# Mutating an antibody Fv against the ATP synthase epsilon chain

The target, a bacterial ATP synthase epsilon chain: MALNVELVSPTQQVWSGQAVMVSARTTDGDLGILPGHTPLFGVLVDGAVSIKGVDGTTKEFNVQGGFLSVSNNRVSILTESVN

The starting antibody Fv: VH: QVQLVQSGAEVKKPGSSVKVSCKASGGNFKKSIFSWVRQAPGQGLEWMGGILVVLGYTNYAQKFQGRVTITADESTSTAYMELSSLRSEDTAVYYCARLTEFPLRGKPGYLLDMDIWGQGTTVTVSS VL: QSALTQPASVSASPGQSITISCTGTSSDLGENSVVSWYQQHPGKAPKLLIFDNSRRPSGVSHRFSGSKSGNTASLTISGLQAEDEADYYCSSPDGFLETVFGTGTKVTVL

Backbone model:
């Protein structure tokens, strides 16, 4: 079982694919999202978003604000900007 | 206290366009998500698209991709939906709806639901 | 992708209880998705009735309850009253900003 992940900004798709884990920082605390995670909508704070792909590689993105949506193994991250 | 007031009914010819307005009063317009939902006579609800105002990010149902444009004007607190290349099957009531204003506090789970609706705008497409 | 499936109509006498089903595939309505319910009286805009599978907004009667198990969500109306005669729609997110609605159920109070 895997997560279907999309990380976008207003100008581009930064990452898309299947993952085994997504880590992010929200106004309600730090999150680790695995397949089977319960539904969630969150507001991101500036910080790292880490995506561990199904291929075993991990990508880390520094995001500046944004939003996180989790439902039915879909993780959508819309950020204002990525470094 | 949030209210959504939509523009009045329209009668259009096939091939033309219609632009429906949705003026919000109360709440924080910039930190809002708006959706557009239509309902043909005797039919169910159909999601058309939505906009996250603060980032200008839009998403559209595949059925309407290429014909629908959703915009927002922060200076007037008004969302718009424009549908082009109208056909008779586009005859419907068009609703705007606001999803719960974010950030939400003290609420676990997924809370982006259409809690405030406009009164609807009837668009009739006939020859 | 397609609309969530609901029965076209359900009817019962005042005081009885009814349950409306809302069914999708695992890609449309999986175990870890969230379902909302809307009530719509003729000529009126829809009204949010249930969110987050089972929660009621302020002002919604406790006669309305929601549940979800597997790929099926259920809305139960207990103590059916004349004003409950309306159309009912389930919905679920289908991506960021995206929403899919159920086919709708007409409730008739006999």
């Amino acid at each position: 079982m895997a997560l279907n992940v999309e990380l976008v900004s207003p100008t581009q798709q930064v990452w898309s694919g299947q993952a085994v884990m997504v880590s992010a920082r929200t106004t309600d605390g730090d999150l680790g999202i695995l397949p089977g995670h319960t539904p969630l909508f969150g507001v991101l704070v500036d910080g790292a978003v880490s995506i561990k792909g199904v291929d075993g590689t991990t990508k880390e993105f520094n995001v500046q604000g944004g939003f996180l949506s989790v439902s039915n193994n879909r993780v959508s991250i819309l950020t204002e900007s990525v470094n | 206290q949030v209210q959504l007031v939509q523009s009045g009914a329209e009668v259009k010819k096939p091939g033309s366009s219609v632009k429906v307005s949705c003026k919000a009063s109360g709440g924080n317009f910039k930190k809002s998500i708006f959706s557009w939902v239509r309902q043909a006579p005797g039919q169910g609800l159909e999601w058309m698209g939505g906009i996250l105002v603060v980032l200008g990010y839009t998403n559209y149902a595949q059925k309407f991709q290429g014909r629908v444009t959703i915009t927002a004007d922060e200076s007037t607190s008004t969302a718009y939906m424009e549908l082009s290349s109208l056909r008779s099957e586009d005859t419907a009531v068009y609703y705007c709806a606001r999803l719960t204003e974010f950030p939400l506090r003290g609420k676990p789970g997924y809370l982006l639901d259409m809690d405030i609706w406009g009164q609807g705008t009837t668009v009739t497409v006939s020859s | 992708q397609s609309a969530l499936t609901q029965p076209a109509s359900v009817s019962a006498s005042p005081g009885q209880s009814i349950t409306i089903s809302c069914t999708g595939t695992s890609s449309d309505l999986g175990e870890n998705s969230v379902v909302s319910w809307y009530q719509q009286h003729p000529g009126k805009a829809p009204k949010l009735l249930i969110f987050d599978n089972s929660r009621r907004p302020s002002g919604v009667s406790h006669r309305f309850s929601g549940s979800k198990s597997g790929n099926t969500a259920s809305l139960t109306i207990s103590g059916l009253q004349a004003e409950d005669e309306a159309d009912y729609y389930c919905s679920s997110p289908d991506g960021f900003l995206e929403t899919v609605f159920g086919t709708g159920t007409k409730v008739t109070v006999l």

The site centered on strands displaying hydrophobic Phe41, Phe67 and Leu78, bordered by loops carrying Asp28, Pro39 and Asn72. Binder residues are marked VH or VL and numbered sequentially along each chain; unmarked residues belong to the target.

All structures and binding changes here were computed, not measured in the lab. Each round mutated the best design so far, called the parent.

## Round 1: VH K31Y, VL S33N and VL E98G

VL Ser33 in CDR-L1 rested against Asn72, while VH Lys31 (CDR-H1) and VL Glu98 (CDR-L3) had no stable target contacts. The variant's predicted hold was far looser than the parent's. It had no reliable placement on the target, and the three effects could not be separated.

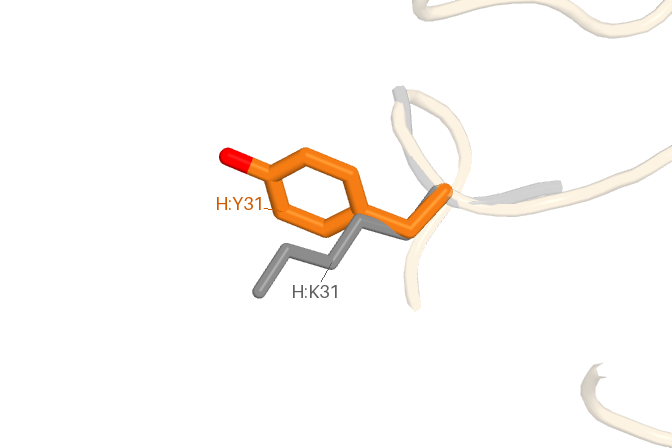
VH K31Y overlaid on the parent's pose, with old side chains gray, new ones orange and target residues blue, though none is near enough to draw here. Dashes in these pictures mark polar contacts in a single prediction; some don't hold up in repeat predictions, and the text doesn't count them.

## Round 2: VH K31Y

Here the non-contacting VH Lys31 alone became tyrosine. The variant looked like a far worse binder in the model. It too lacked a reliable pose, a cost the lysine's contacts did not explain.

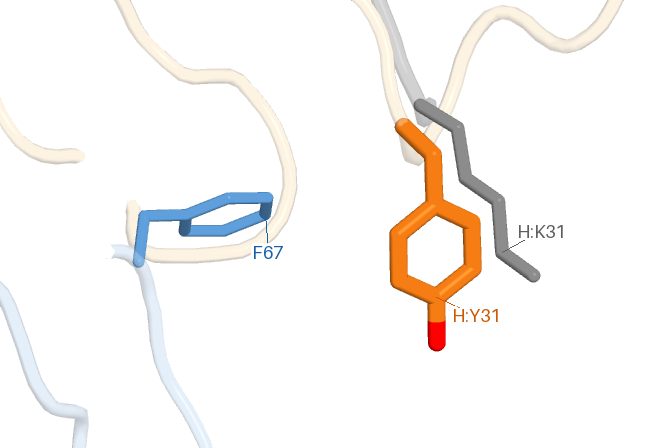
VH K31Y with target Phe67.

## Round 3: VL L97F

VL Leu97 in CDR-L3 had no lasting contact with the target. L97F appeared inconsequential for predicted binding. The phenylalanine found no partner either, so its extra bulk probably went unused.

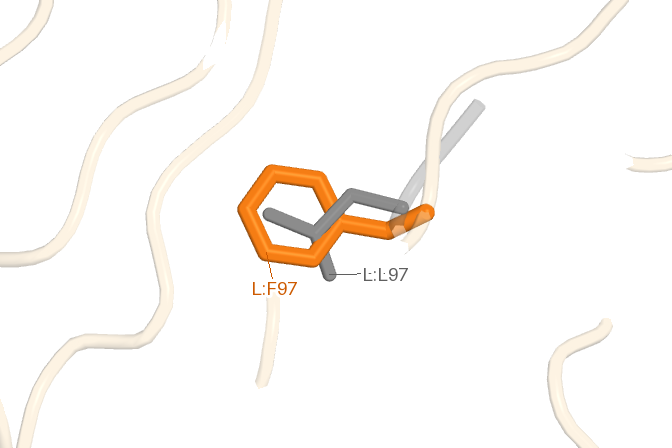
VL L97F, with no target residue close enough to draw.

## Round 4: VH D115E

VH Asp115, at the base of CDR-H3, did not engage the target. Computationally, the D115E variant bound less favorably than the parent. Glutamate also stayed out of contact, but hydrogen bonds from VH Tyr110 to Ser69 and from the VL Ser27 backbone to Arg74 disappeared. The longer side chain may have shifted the loops indirectly.

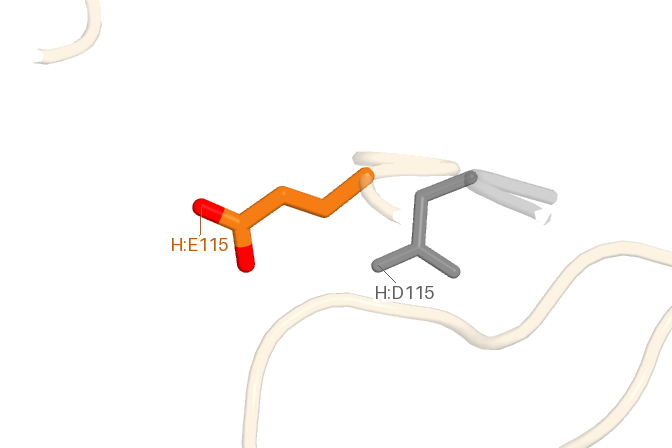
VH D115E, with no target residue within drawing range.

## Round 5: VH L99P, VH Y110H and VL F96M

In CDR-H3, VH Leu99 had no stable contact, while VH Tyr110 lay against Pro39 and Leu40 and hydrogen-bonded to Ser69. VL Phe96 in CDR-L3 spanned Phe41, Phe67, Ser69, Ser76 and Leu78. Together, the mutations produced a predicted loss in binding.

Neither the proline nor the histidine engaged the target, and the methionine missed both phenylalanines. VH Phe102 also left Phe41. Thinner hydrophobic packing may have outweighed a new backbone hydrogen bond between VH Gly106 and Phe41.

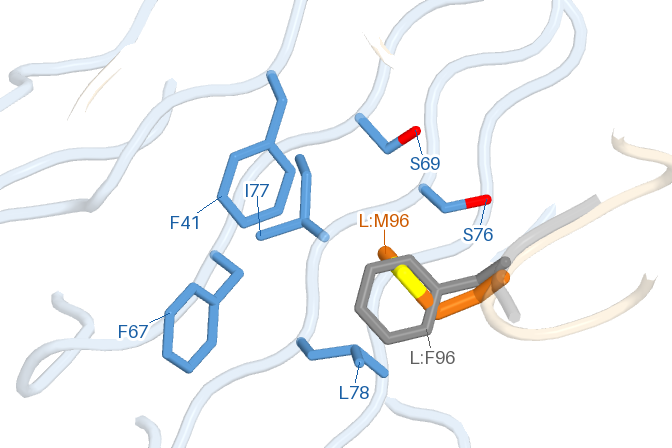
VL F96M with target Phe41, Phe67, Ser69, Ser76, Ile77 and Leu78.

## Round 6: VH K31Y, VH E101L and VL F96L

VH Lys31 and CDR-H3's VH Glu101 had no stable contacts, whereas VL Phe96 covered the hydrophobic center. The variant's modelled hold was firmer, and it became the parent.

The pose shifted. VH Leu101 and VH Ile33 now packed against Phe41, VH Leu104 met Leu40, and VH Lys107 hydrogen-bonded to Thr38. VH Phe102 left both target phenylalanines, VL Leu96 kept only Ser76 and Leu78, and VH Tyr31 remained out of contact.

Leucine plausibly suits Phe41 better than a charged glutamate, but no mutation could be credited separately. K31Y, so costly alone, was evidently tolerated in this combination.

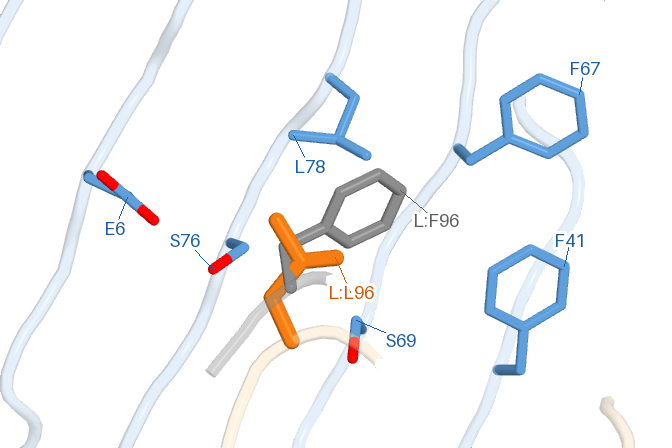
VL F96L with target Glu6, Phe41, Phe67, Ser69, Ser76 and Leu78.

## Round 7: VH L101G, VH L104N and VL N32S

VH Leu101 touched Phe41 and VH Leu104 touched Leu40. VL Asn32 in CDR-L1 lay against Gly36 and hydrogen-bonded to its backbone. This variant looked like a far worse binder in the prediction. No dependable pose emerged, perhaps because two hydrophobic contacts were removed while the asparagine was shortened.

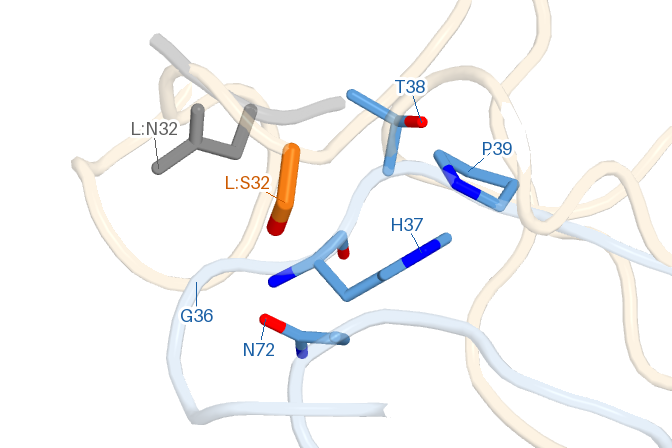
VL N32S overlaid on the parent's pose, with target Gly36, His37, Thr38, Pro39 and Asn72.

## Round 8: VH Y57W

VH Tyr57 in CDR-H2 packed against Val8 and Leu78. Y57W appeared neutral for computed binding, and the parent stayed. Tryptophan kept Leu78 but lost Val8, and VH Lys107's hydrogen bond to Thr38 went too. Either aromatic ring seemed adequate beside Leu78.

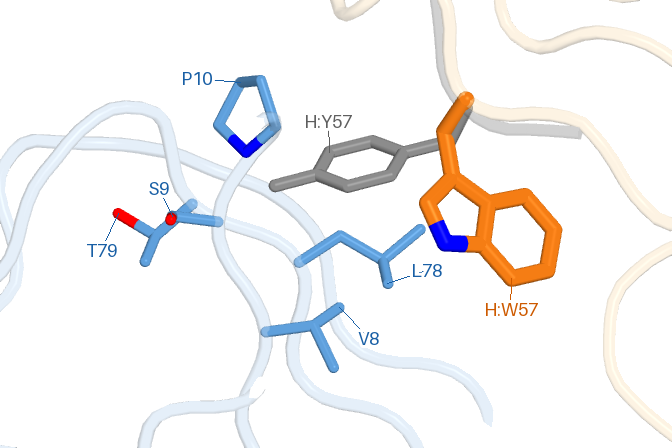
VH Y57W with target Val8, Ser9, Pro10, Leu78 and Thr79.

## Round 9: VH Y110H

In this parent, VH Tyr110 made a backbone-to-backbone hydrogen bond with Phe41. Computationally, the Y110H variant bound comparably, and it was not kept. Histidine preserved that bond and added one to Asp28, as did the VH Gly109 backbone. Losing the salt bridge between VL Asp94 and Arg74 may have offset those gains.

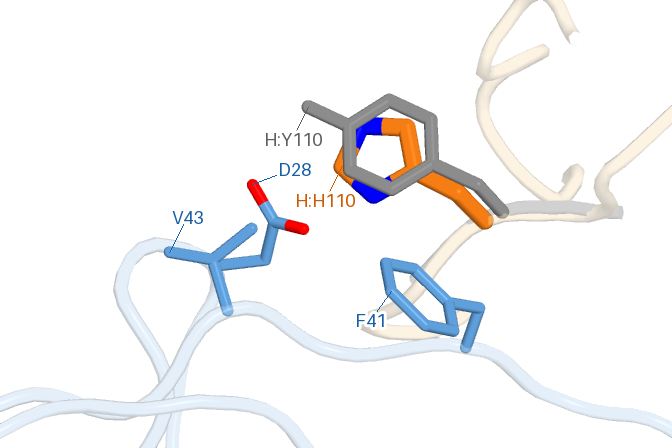
VH Y110H with target Asp28, Phe41 and Val43.

## Round 10: VH L52W

VH Leu52 in CDR-H2 sat against Phe67. Introduced into the parent, L52W produced a large predicted loss in binding. The model could not place the variant reliably, suggesting that this spot depends on leucine's compact, branched shape.

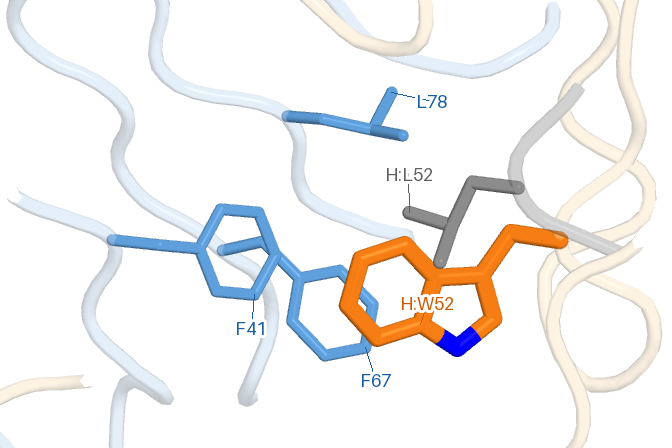
VH L52W with target Phe41, Phe67 and Leu78.

## Round 11: VH G109Y

VH Gly109 in CDR-H3 only grazed Asp28, Leu40 and Phe41. With tyrosine there, the predicted hold was far looser. No convincing pose remained. The loop may pass too close to the target for a ring, or need a backbone conformation that glycine adopts easily.

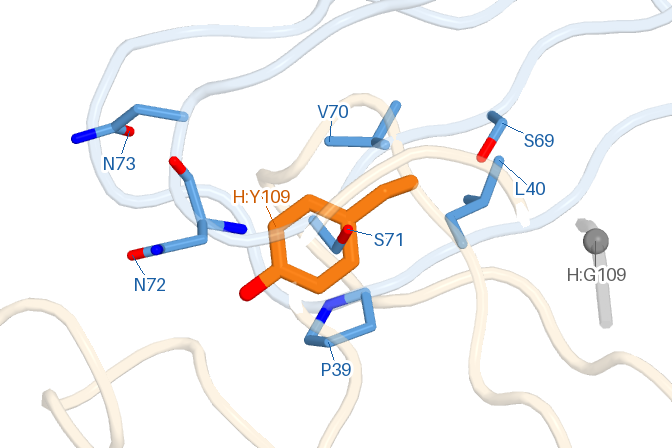
VH G109Y overlaid on the parent's pose, with target Pro39, Leu40, Ser69, Val70, Ser71, Asn72 and Asn73.

## Round 12: VH Y57K

This time VH Tyr57, the partner of Val8 and Leu78, became lysine. The variant looked like a much poorer binder in the model, which found no trustworthy pose. Since tryptophan was tolerated, this hydrophobic patch probably prefers a broad ring to a flexible, charged chain.

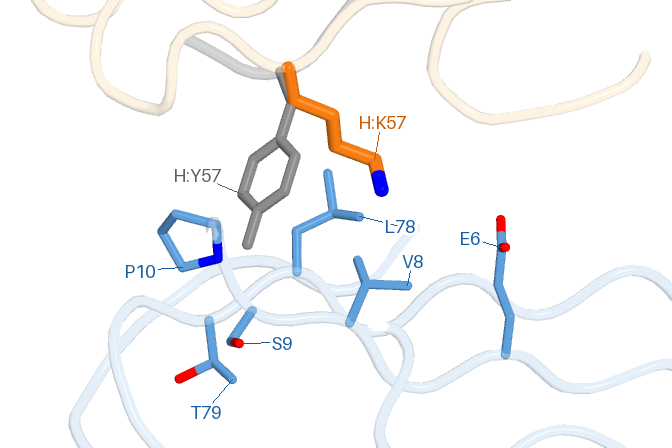
VH Y57K overlaid on the parent's pose, with target Glu6, Val8, Ser9, Pro10, Leu78 and Thr79.

## Round 13: VH Y110F

Y110F removed the hydroxyl from VH Tyr110, whose backbone bonded to Phe41. It appeared highly detrimental to predicted binding, leaving the pose uncertain. A backbone bond should not need the hydroxyl. Given histidine's tolerance in round 9, the likelier need was a ring able to hydrogen-bond near Asp28.

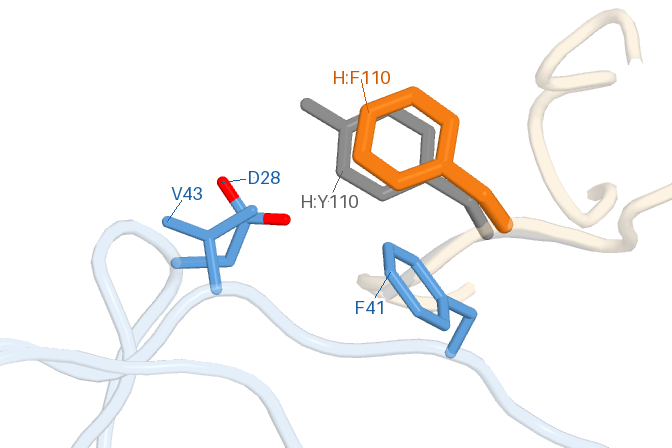
VH Y110F with target Asp28, Phe41 and Val43.

## Round 14: VL S33N

VL Ser33 now just brushed Pro39. Computationally, the S33N variant bound more favorably, and it became the parent. The asparagine hydrogen-bonded to Asn72, and VH Leu55 gained contact with Thr79. The longer amide probably reached the polar rim more easily than serine could.

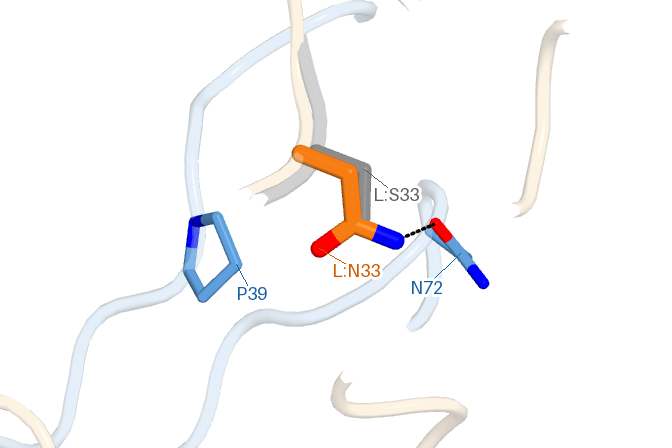
VL S33N with target Pro39 and Asn72.

## Round 15: VH R105G

VH Arg105 in CDR-H3 had begun with a salt bridge to Asp28 but no longer had a stable partner. R105G produced a predicted gain in binding and was carried forward. Glycine made no contact either, so the contacts offered no explanation, though added flexibility may have helped the loop settle.

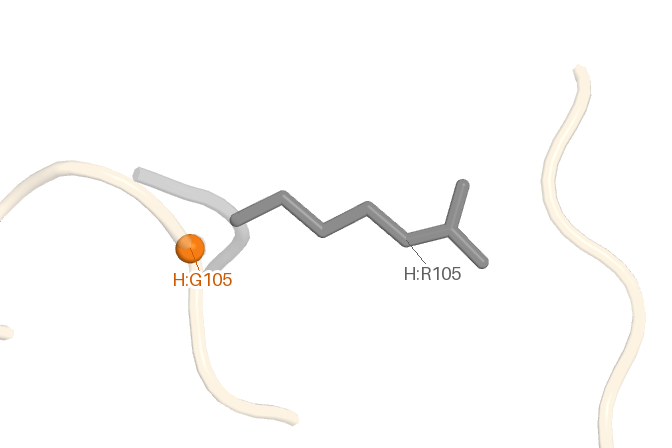
VH R105G, with no target residue near enough to draw.

## Round 16: VH V54I, VH L101M and VL N33S

VH Val54 in CDR-H2 touched Phe67, and VH Leu101 touched Phe41. VL Asn33 by now only skimmed Pro39 and Asn72. The variant's computed hold was looser than the parent's. All three replacements kept the same partners, leaving the cause unclear, although reversing round 14's mutation may have contributed.

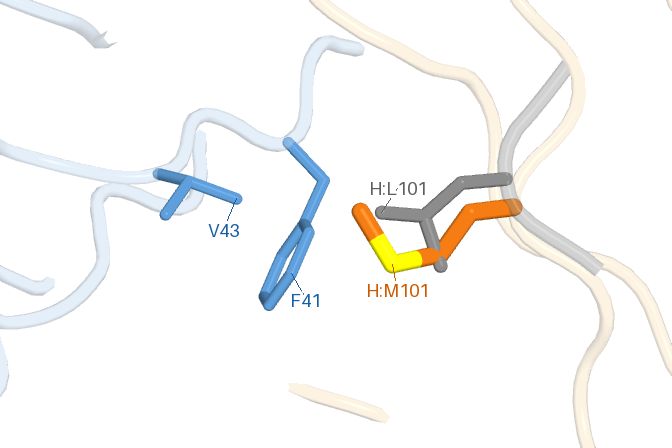
VH L101M with target Phe41 and Val43.

## Round 17: VH L52M

VH Leu52, against Phe67, was swapped for similarly sized methionine. The variant looked like a far worse binder in the model. Methionine touched both Phe41 and Phe67, but in a different pose. Alongside the tryptophan result, this suggested that shape mattered here beyond hydrophobicity alone.

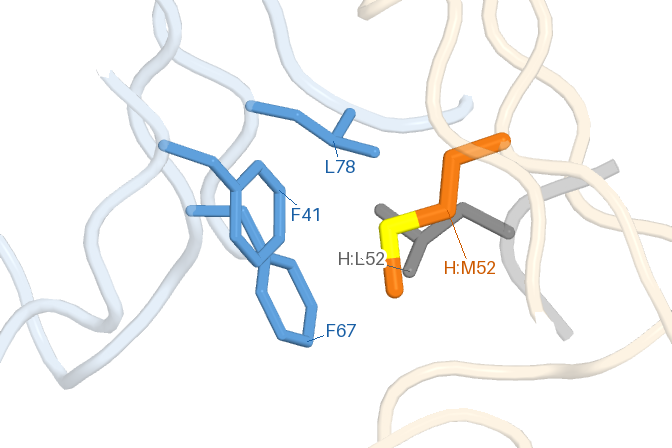
VH L52M with target Phe41, Phe67 and Leu78.

## Round 18: VH F34D

VH Phe34 in CDR-H1 had no stable target contact. F34D appeared to make no difference to predicted binding and was not kept. Aspartate also stayed clear of the target, though this result said little about the antibody's own stability.

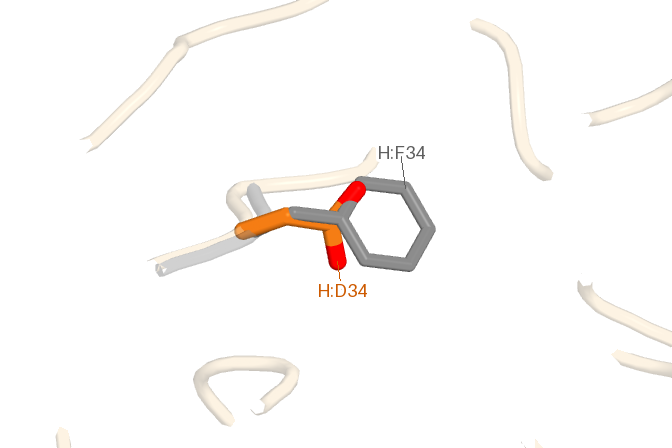
VH F34D, with no target residue close enough to show.

## The best design

Round 15 gave the best design overall: VH: QVQLVQSGAEVKKPGSSVKVSCKASGGNFKYSIFSWVRQAPGQGLEWMGGILVVLGYTNYAQKFQGRVTITADESTSTAYMELSSLRSEDTAVYYCARLTLFPLGGKPGYLLDMDIWGQGTTVTVSS VL: QSALTQPASVSASPGQSITISCTGTSSDLGENNVVSWYQQHPGKAPKLLIFDNSRRPSGVSHRFSGSKSGNTASLTISGLQAEDEADYYCSSPDGLLETVFGTGTKVTVL

It carried VH K31Y, E101L and R105G with VL S33N and F96L. Its predicted binding was far better than the start's, with a confidently modelled interface.

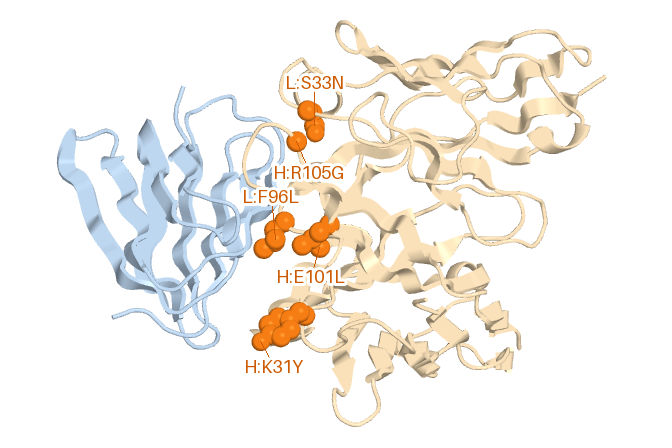
The final complex, with the target pale blue, the binder pale orange and the side chains that differ from the start as orange spheres.

## What this target wants

The predictions favor mostly aliphatic side chains over the hydrophobic center. VH Ile33, Leu101 and Leu112 covered Phe41, VH Leu52, Val54 and Leu55 covered Phe67, and VH Leu104 met Leu40. Leu78 took VH Leu55, VL Leu96 and an aromatic ring at VH 57.

At the rim, they favor polar partners: tyrosine or histidine at VH 110 near Asp28, with its backbone bonded to Phe41, and asparagine at VL 33 near Asn72. VL Asp94 bonded to both Asn72 and Arg74. Within CDR-H3, glycine was preferred at VH 105 and 109.

They disfavor tryptophan or methionine at VH 52, lysine at VH 57, tyrosine at VH 109 and phenylalanine at VH 110. Positions without target contacts also call for care, since VH D115E and VH K31Y each weakened predicted binding when made alone in the starting design.